Client: The target is a GAF domain-containing protein, with this sequence: MHDELPSGIQEMIDGLRLNTSSDFCGLACLNGTMLRWKYTSGASNERVKRMEMRPGQDLVGTALRTGRTARSDAQSTGEHTPGRCPLMLAERLVSAIAVPVFQEGSVPGAVLLVGSRLPCTFSPDMVRQTEQVALHLQPKVFG

The starting minibinder is: MLKEEIKELAKKLAKKPTPVEVYALFDVDGKEYFLYAFPDNGKFKVYVWADDDDGDGNLENSNISDDAAEAVLKILRKALQ

Structure prediction before any mutation:
Amino acid sequence: MHDELPSGIQEMIDGLRLNTSSDFCGLACLNGTMLRWKYTSGASNERVKRMEMRPGQDLVGTALRTGRTARSDAQSTGEHTPGRCPLMLAERLVSAIAVPVFQEGSVPGAVLLVGSRLPCTFSPDMVRQTEQVALHLQPKVFG
Amino acid sequence: MLKEEIKELAKKLAKKPTPVEVYALFDVDGKEYFLYAFPDNGKFKVYVWADDDDGDGNLENSNISDDAAEAVLKILRKALQ
């Protein structure tokens, strides 16, 4: 039995990327109507953390709007698949899932994104792991 | 100069009846750039970051080459159509 606990948000983000064998993991927080990517793992550079991004009709915007996990991967095709968000383009991600992180009152206040630079399918287990991390992030981000 | 042309194009984009958000990744002179431009409070903001840039991306403070500025103009002009 391993009893090591995550000590911070960055460690949780790093762990999720490694445990899902993904190329990128990031946590973006809302400030008004704009998102900032405050924590990243596997980023090609640090520029995206210095800019504001607007959630649109894209993957991240869909997760925030619906309050549900949104995905753009090899199994999600057709007209109803959310488009790539600005972060995905900046980091050259072609497959991703975005999971809302709720603040008090069941309102999304952040988004956790896991992505790959190669086409892939995120398994139900990987989606569940990402959703569990999003739940654990709530008190650390908002608490 | 080319930055002034970008500013004039941004003014036209700000006046579009349907909001336009533009983001693009492009390579110029061995550097990768990320363009992010969007409507905000009646204006159209334009940010450009090179992959080695540690600044805020503000066009006025950026030291982008003429070739990079031409690429930005081309992308934004297409968005105006």

What does the site look like?

Consultant: It is mostly loop and helix. One stretch of the target presents R47, R50, M51, E52, M53 and R54, with M34 nearby. Another presents R84, C85, P86, L89, A90 and R92. So the surface mixes nonpolar side chains with arginines. Every structure here, and every gain, loss or tie, is computed rather than measured.

Client: Take E32→V, F34→L and W49→F in the binder's second and third strands. E32 forms salt bridges with target R47 and R92, F34 rests against R47, M51, P86, L89 and A90, and W49 lies on R47 and M51. Is predicted binding up, down or flat?

Consultant: Far down, with no reliable bound arrangement. Removing a charge while shrinking two aromatic side chains probably strips away too much, though the blame can't be divided. The start remains our working design, the one each new design is built on and compared with.

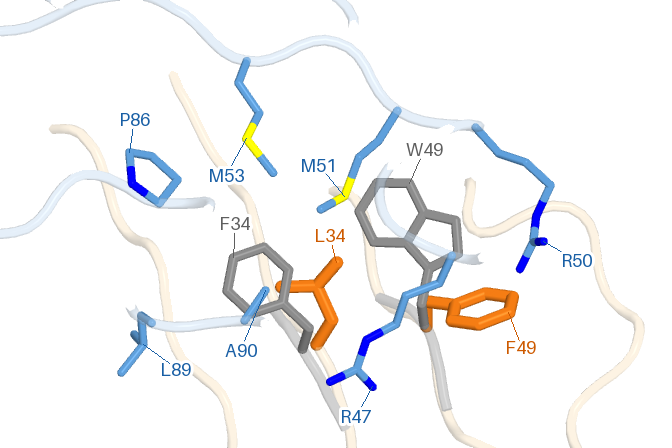
F34→L and W49→F laid onto the earlier pose, with old side chains gray, new ones orange, and target residues including R47, M51 and L89 blue. These views use one predicted model apiece and draw its polar contacts as dashes; only those that persist from model to model count as bonds in the text.

Client: What about F38→Y, W49→F and G55→D? F38, in the second strand, touches target M34, W49 meets R47 and M51, and loop residue G55 grazes R50. Is this worth synthesizing for tighter binding?

Consultant: Probably not; predicted binding looks unchanged. Y38 adds target R54, F49 adds R50, and D55 still only grazes R50. Binder E21 also gains a salt bridge to R54, but the extra contacts bring no net benefit. Ties aren't carried forward.

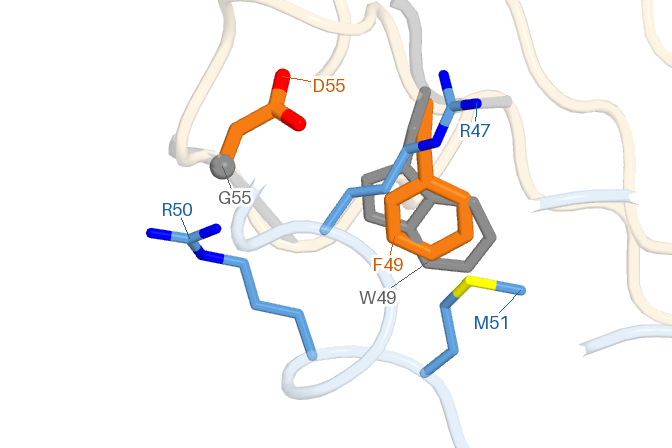
W49→F and G55→D beside target R47, R50 and M51.

Client: What is the expected affinity change for W49→F alone, where the tryptophan covers target R47 and M51?

Consultant: None to speak of. Phenylalanine keeps both partners, which suggests the smaller ring is enough here.

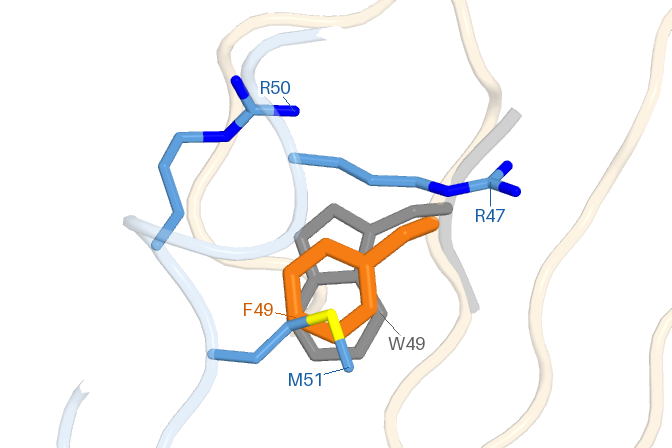
W49→F with target R47, R50 and M51.

Client: Consider Y36→S, A50→L and G55→Y. Y36, in the second strand, contacts target M53 and P86 and hydrogen-bonds to the R54 backbone. A50, in the third, skims R47, and G55 skims R50. Does this cost us any binding?

Consultant: No cost; modelled binding holds. S36 only brushes target E52, and binder Y23 loses R84 and L89. However, L50 makes a backbone hydrogen bond to target R50, while binder E21, W49 and D51 pick up R54, R50 and N45, respectively. These gains may offset the losses.

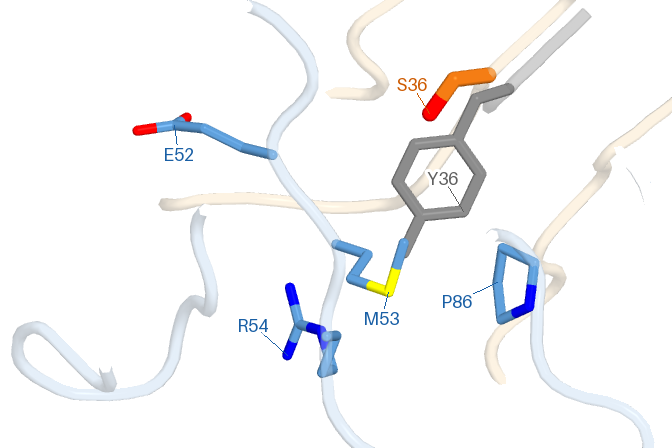
Y36→S near target E52, M53, R54 and P86.

Client: Binder E21 sits in a loop, just within reach of target R54. Real talk, is E21→S bad news?

Consultant: Yes, predicted binding suffers badly, and no dependable pose emerges. Such a faint contact hardly explains the drop. Perhaps the position needs a longer polar side chain to reach R54.

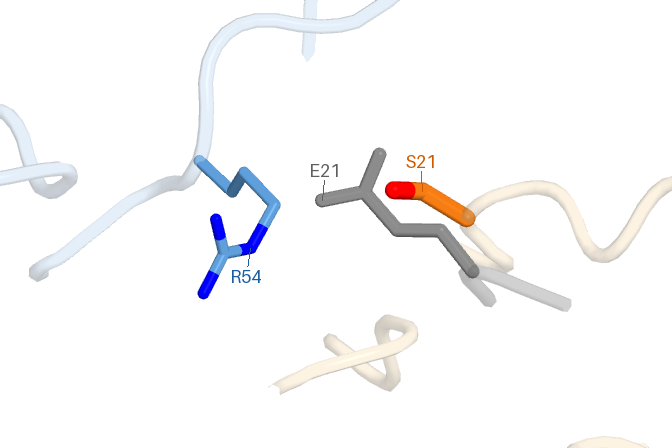
E21→S beside target R54.

Client: Now L25→T, Y36→Q and P39→A. L25, in the first strand, leans on target L89 and R92. Y36 engages M53, P86 and R54, and P39 has a backbone hydrogen bond to R54. Up, down or flat?

Consultant: Down, by prediction, with the binder's placement uncertain. An earlier design tolerates losing the Y36 ring, so I suspect the loss of leucine's nonpolar surface or proline's rigidity, but nothing isolates either.

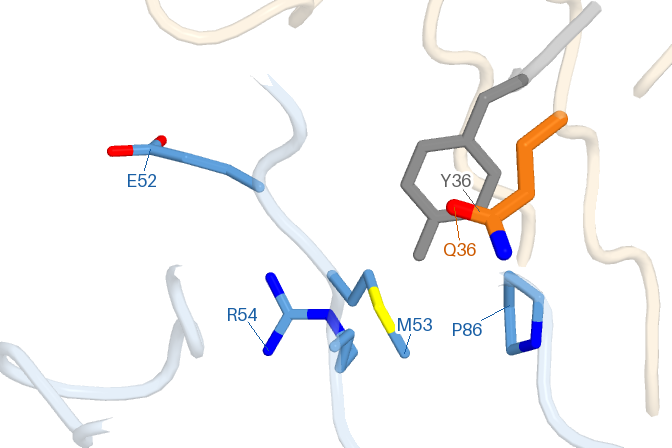
Y36→Q with target E52, M53, R54 and P86.

Client: Would E21→M, D40→E and D51→A be worth making for tighter binding? E21 lies near target R54, D40 in the second strand forms a salt bridge with it, and loop residue D51 grazes N45 and R47.

Consultant: No, it is predicted to bind worse, and its contacts can't be assigned. Disturbing both acidic neighbors of R54 is a plausible cause, though D51→A could contribute.

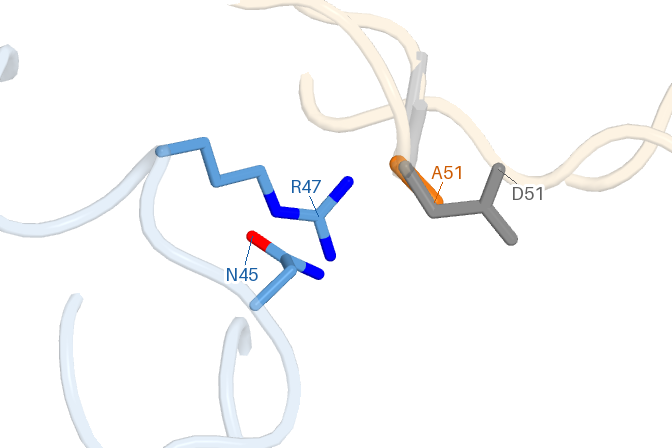
D51→A near target N45 and R47.

Client: Take L25→M, E32→Q and D54→I. L25 contacts target L89 and R92, E32 pairs with R47 and R92, and loop residue D54 scarcely meets R50. How should affinity change?

Consultant: A decrease is expected, with no convincing docked structure. Glutamine keeps glutamate's shape but cannot form salt bridges, which may matter between these arginines. The other substitutions remain suspects too.

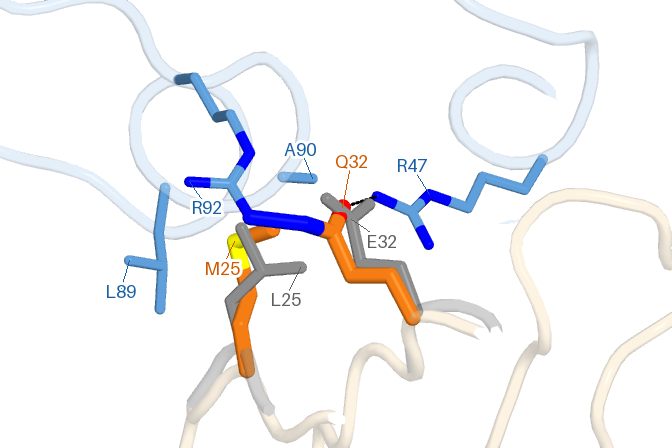
L25→M and E32→Q among target R47, L89, A90 and R92.

Client: Do the strand substitutions E32→D, Y33→M and A50→M cost us anything? Besides its salt bridges, E32 has a backbone hydrogen bond to target R47, which Y33 and A50 only brush.

Consultant: No, computed binding holds. D32 keeps all of glutamate's interactions, suggesting that charge matters more than length there. M33 stays peripheral, M50 adds a backbone hydrogen bond to target R50, and binder D51 settles against N45, without evident benefit.

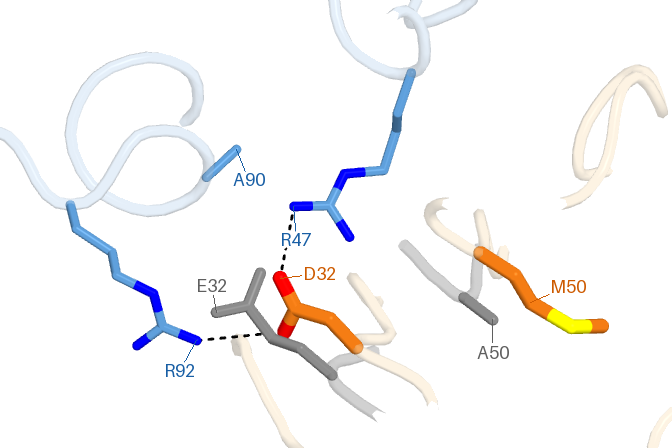
E32→D and A50→M with target R47, A90 and R92.

Client: Back to the loop glutamate at the edge of target R54. Frankly, is E21→R bad news?

Consultant: Yes, modelled binding falls sharply, leaving no trustworthy pose. Repulsion from R54 is plausible, but serine also fares badly, so losing a suitable polar partner may matter as much.

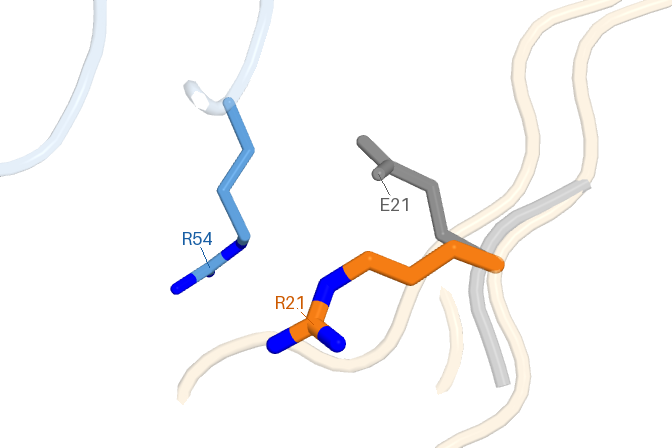
E21→R laid onto the earlier pose, beside target R54.

Client: How about A24→E, F34→W and D54→N? A24, in the first strand, grazes target L89, and D54 grazes R50. F34 nestles among R47, M51, P86, L89 and A90. Which way does binding go?

Consultant: Steeply down in the prediction, with the interface unresolved. Tryptophan may crowd that patch, or glutamate may put a charge in nonpolar surroundings. This design can't distinguish them.

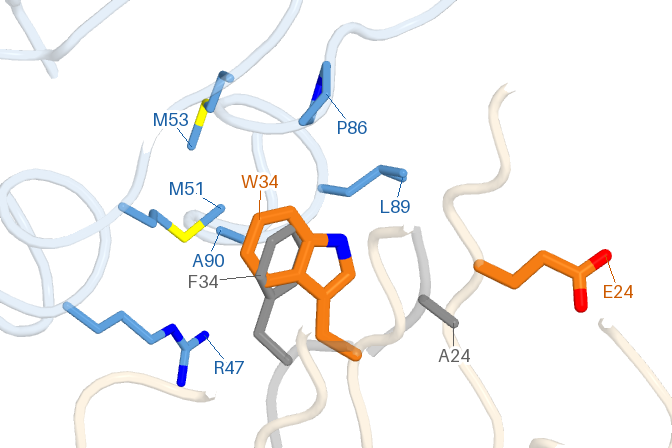
F34→W and A24→E near target R47, M51, P86 and L89.

Client: Is F34→L alone, in that same patch around target M51, P86 and L89, worth synthesizing?

Consultant: No, it is expected to bind worse, and it finds no clear pose. Leucine is also hydrophobic, so the patch probably favors the size and flat face of phenylalanine.

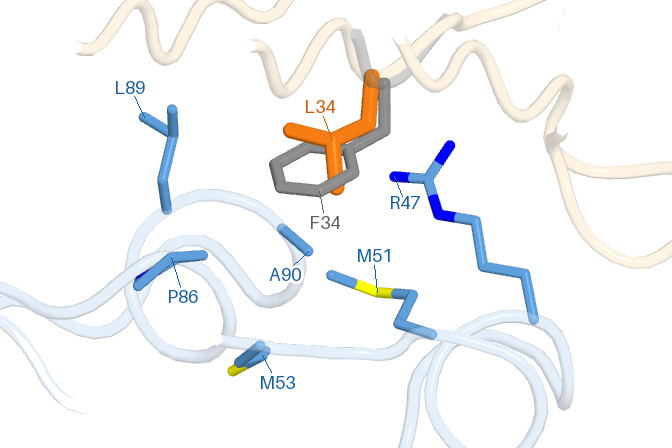
F34→L among target R47, M51, M53, P86, L89 and A90.

Client: Y23, in the first strand, hydrogen-bonds to the target's R84 backbone and lies against C85, P86 and L89. What affinity change is expected for Y23→R?

Consultant: Essentially none. Arginine keeps the hydrogen bond and the P86 and L89 contacts, so its long stem and polar tip apparently stand in for tyrosine. Elsewhere, binder L25 loses L89 and W49 gains R50. The working design is still the start.

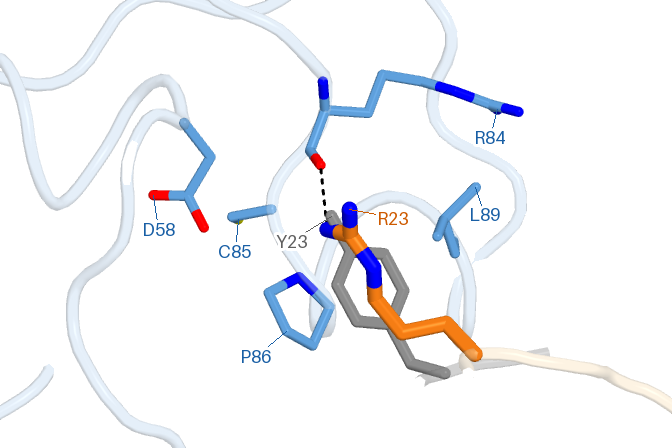
Y23→R with target D58, R84, C85, P86 and L89.

Client: Does F38→Y by itself cost any binding? The phenylalanine rests on target M34.

Consultant: No, it gains predicted binding and becomes the working design. Y38 keeps M34 and reaches R54, perhaps because a hydroxyl-tipped ring suits that partly polar edge. The contacts don't explain why the earlier combination containing it is neutral.

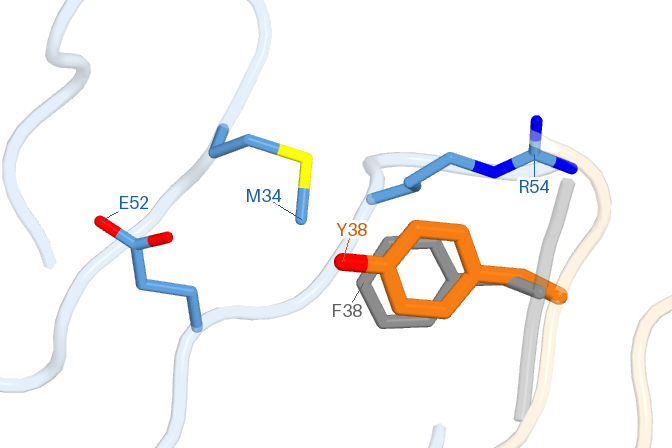
F38→Y beside target M34, E52 and R54.

Client: On that background, take E21→Q, W49→F and A71→K. E21 now has a salt bridge to target R54, W49 covers R47 and M51, and A71, in the second helix, has no lasting target contact. Honestly, is this bad news?

Consultant: No, good news: predicted binding rises, and all three join the working design. Q21 lies against target R54 and hydrogen-bonds to its backbone, F49 keeps tryptophan's partners, and K71 stays off the interface. Binder Y36 gains M51 and D40 pairs with R54, while Y38 loses R54 and binder D54 loses a backbone hydrogen bond to R50. Since W49→F alone is neutral, glutamine is a plausible contributor, though it isn't isolated here.

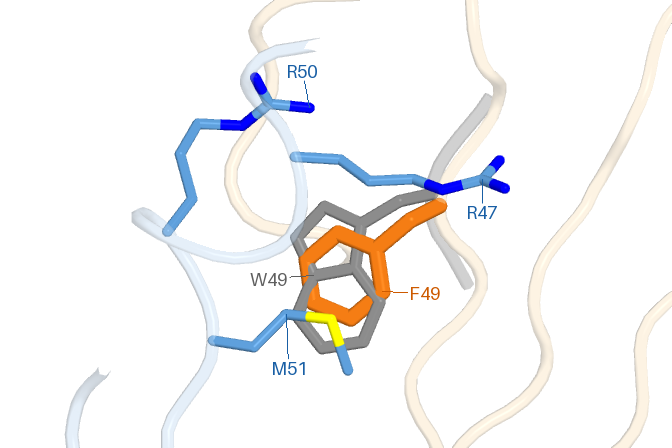
W49→F against target R47, R50 and M51.

Client: A50, in the third strand, lightly touches target R47 and R50. Up, down or flat after A50→Y?

Consultant: Down, as modelled, so alanine stays. Yet Y50 makes a backbone hydrogen bond to target R50, and binder D51 gains a hydrogen bond to N45 and a salt bridge to R47. Those contacts don't account for the loss, and bulk alone is a doubtful reason, since earlier combinations tolerate leucine and methionine.

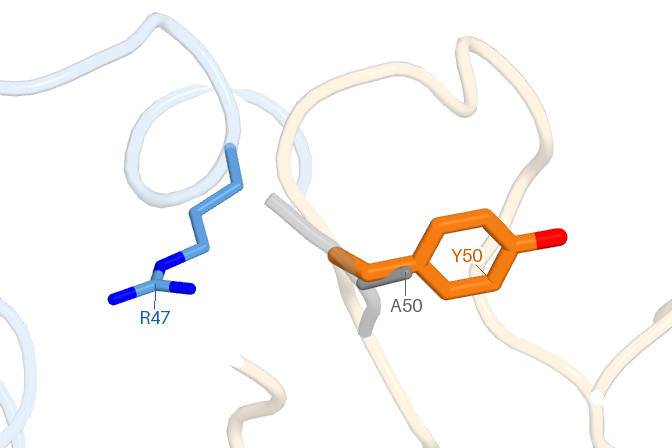
A50→Y beside target R47.

Client: Loop residue Q21 rests on target R54 and bonds to its backbone. Is the reversal, Q21→E, worth synthesizing?

Consultant: No, it is predicted to bind far worse, so we keep glutamine. E21 only skims R54 and P86, and binder D40 loses its salt bridge, although Y38 regains R54. The likely lesson is that an amide can donate a hydrogen bond to a backbone carbonyl, while a carboxylate cannot.

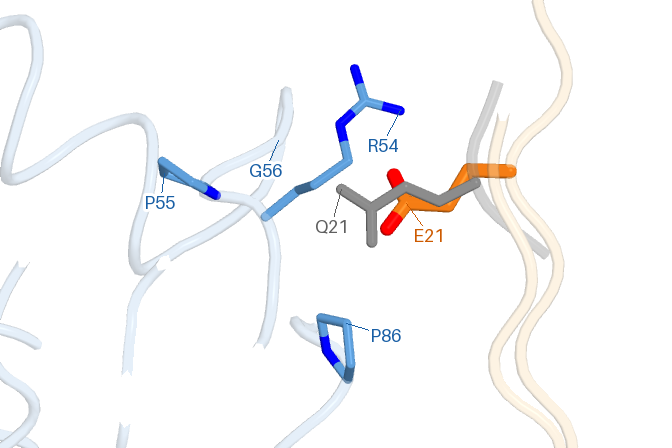
Q21→E near target R54, P55, G56 and P86.

Client: A37, in the second strand, has no persistent contact with the target. What is the expected affinity change for A37→V?

Consultant: An increase, and it enters the working design. Valine makes no stable target contact either, but binder K45 gains a salt bridge to target E52, and Y47 meets M51 and hydrogen-bonds to the E52 backbone. Binder E32 loses its backbone bond to target R47. Valine favors strands, so it may act indirectly by steadying or adjusting the sheet.

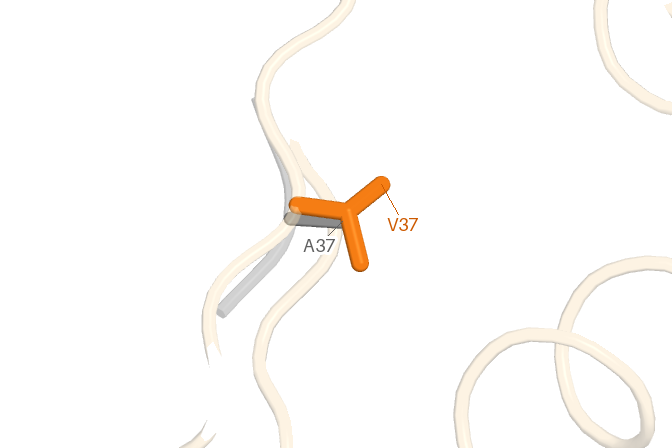
A37→V, with no target residue close enough to be drawn.

Client: Do Y38→M, D40→W and F44→Y cost us anything? Y38 touches target M34, D40 pairs with R54, and F44, in the third strand, is off the interface.

Consultant: No, computed binding improves, and all three are kept. M38 contacts target M34, E52, M53 and R54, W40 lies against M34 and R54, and Y44 remains uninvolved. A flexible methionine and a broad ring may more than repay the lost salt bridge, but no single substitution can take the credit.

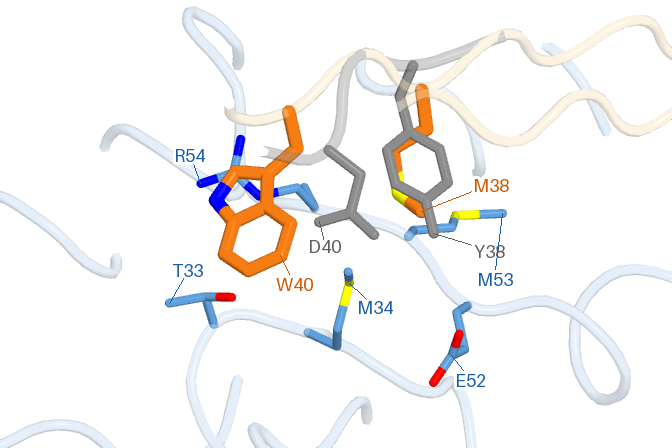
Y38→M and D40→W among target T33, M34, E52, M53 and R54.

Client: Which design is best overall?

Consultant: That one, which is predicted to bind far better than the start, with a confidently modelled interface. It carries E21→Q, A37→V, F38→M, D40→W, F44→Y, W49→F and A71→K.

Its sequence is: MLKEEIKELAKKLAKKPTPVQVYALFDVDGKEYFLYVMPWNGKYKVYVFADDDDGDGNLENSNISDDAAEKVLKILRKALQ

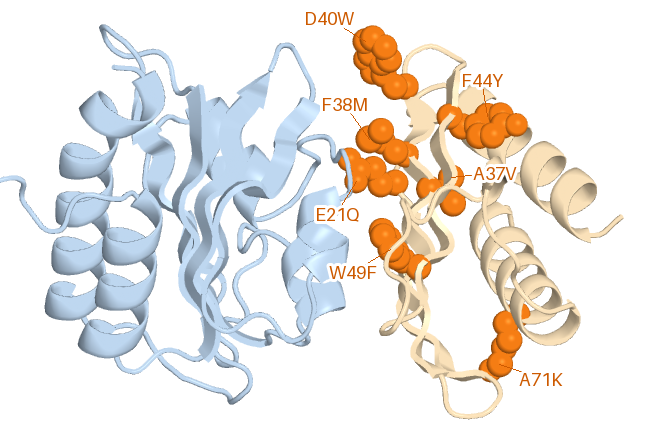
The whole final complex, with the target pale blue, the binder pale orange, and side chains that differ from the start as orange spheres.

Client: So what does this target want from a binder?

Consultant: The predictions favor a sheet with phenylalanine at 34 against target M51, P86, L89 and A90, flanked by binder L25 and Y36, and an acid at 32 for target R47 and R92. Position 23 accepts tyrosine or arginine, and 49 accepts tryptophan or phenylalanine. Around target R54 and M34, they favor glutamine at 21 and, judged as a group with Y44, methionine at 38 and tryptophan at 40. Valine at 37 seems to help binder K45 and Y47 engage target E52.

They argue against leucine at 34, tyrosine at 50, and serine, arginine or a return to glutamate at 21. Tryptophan at 34 and an uncharged residue at 32 also look risky, though that evidence comes only from combined substitutions.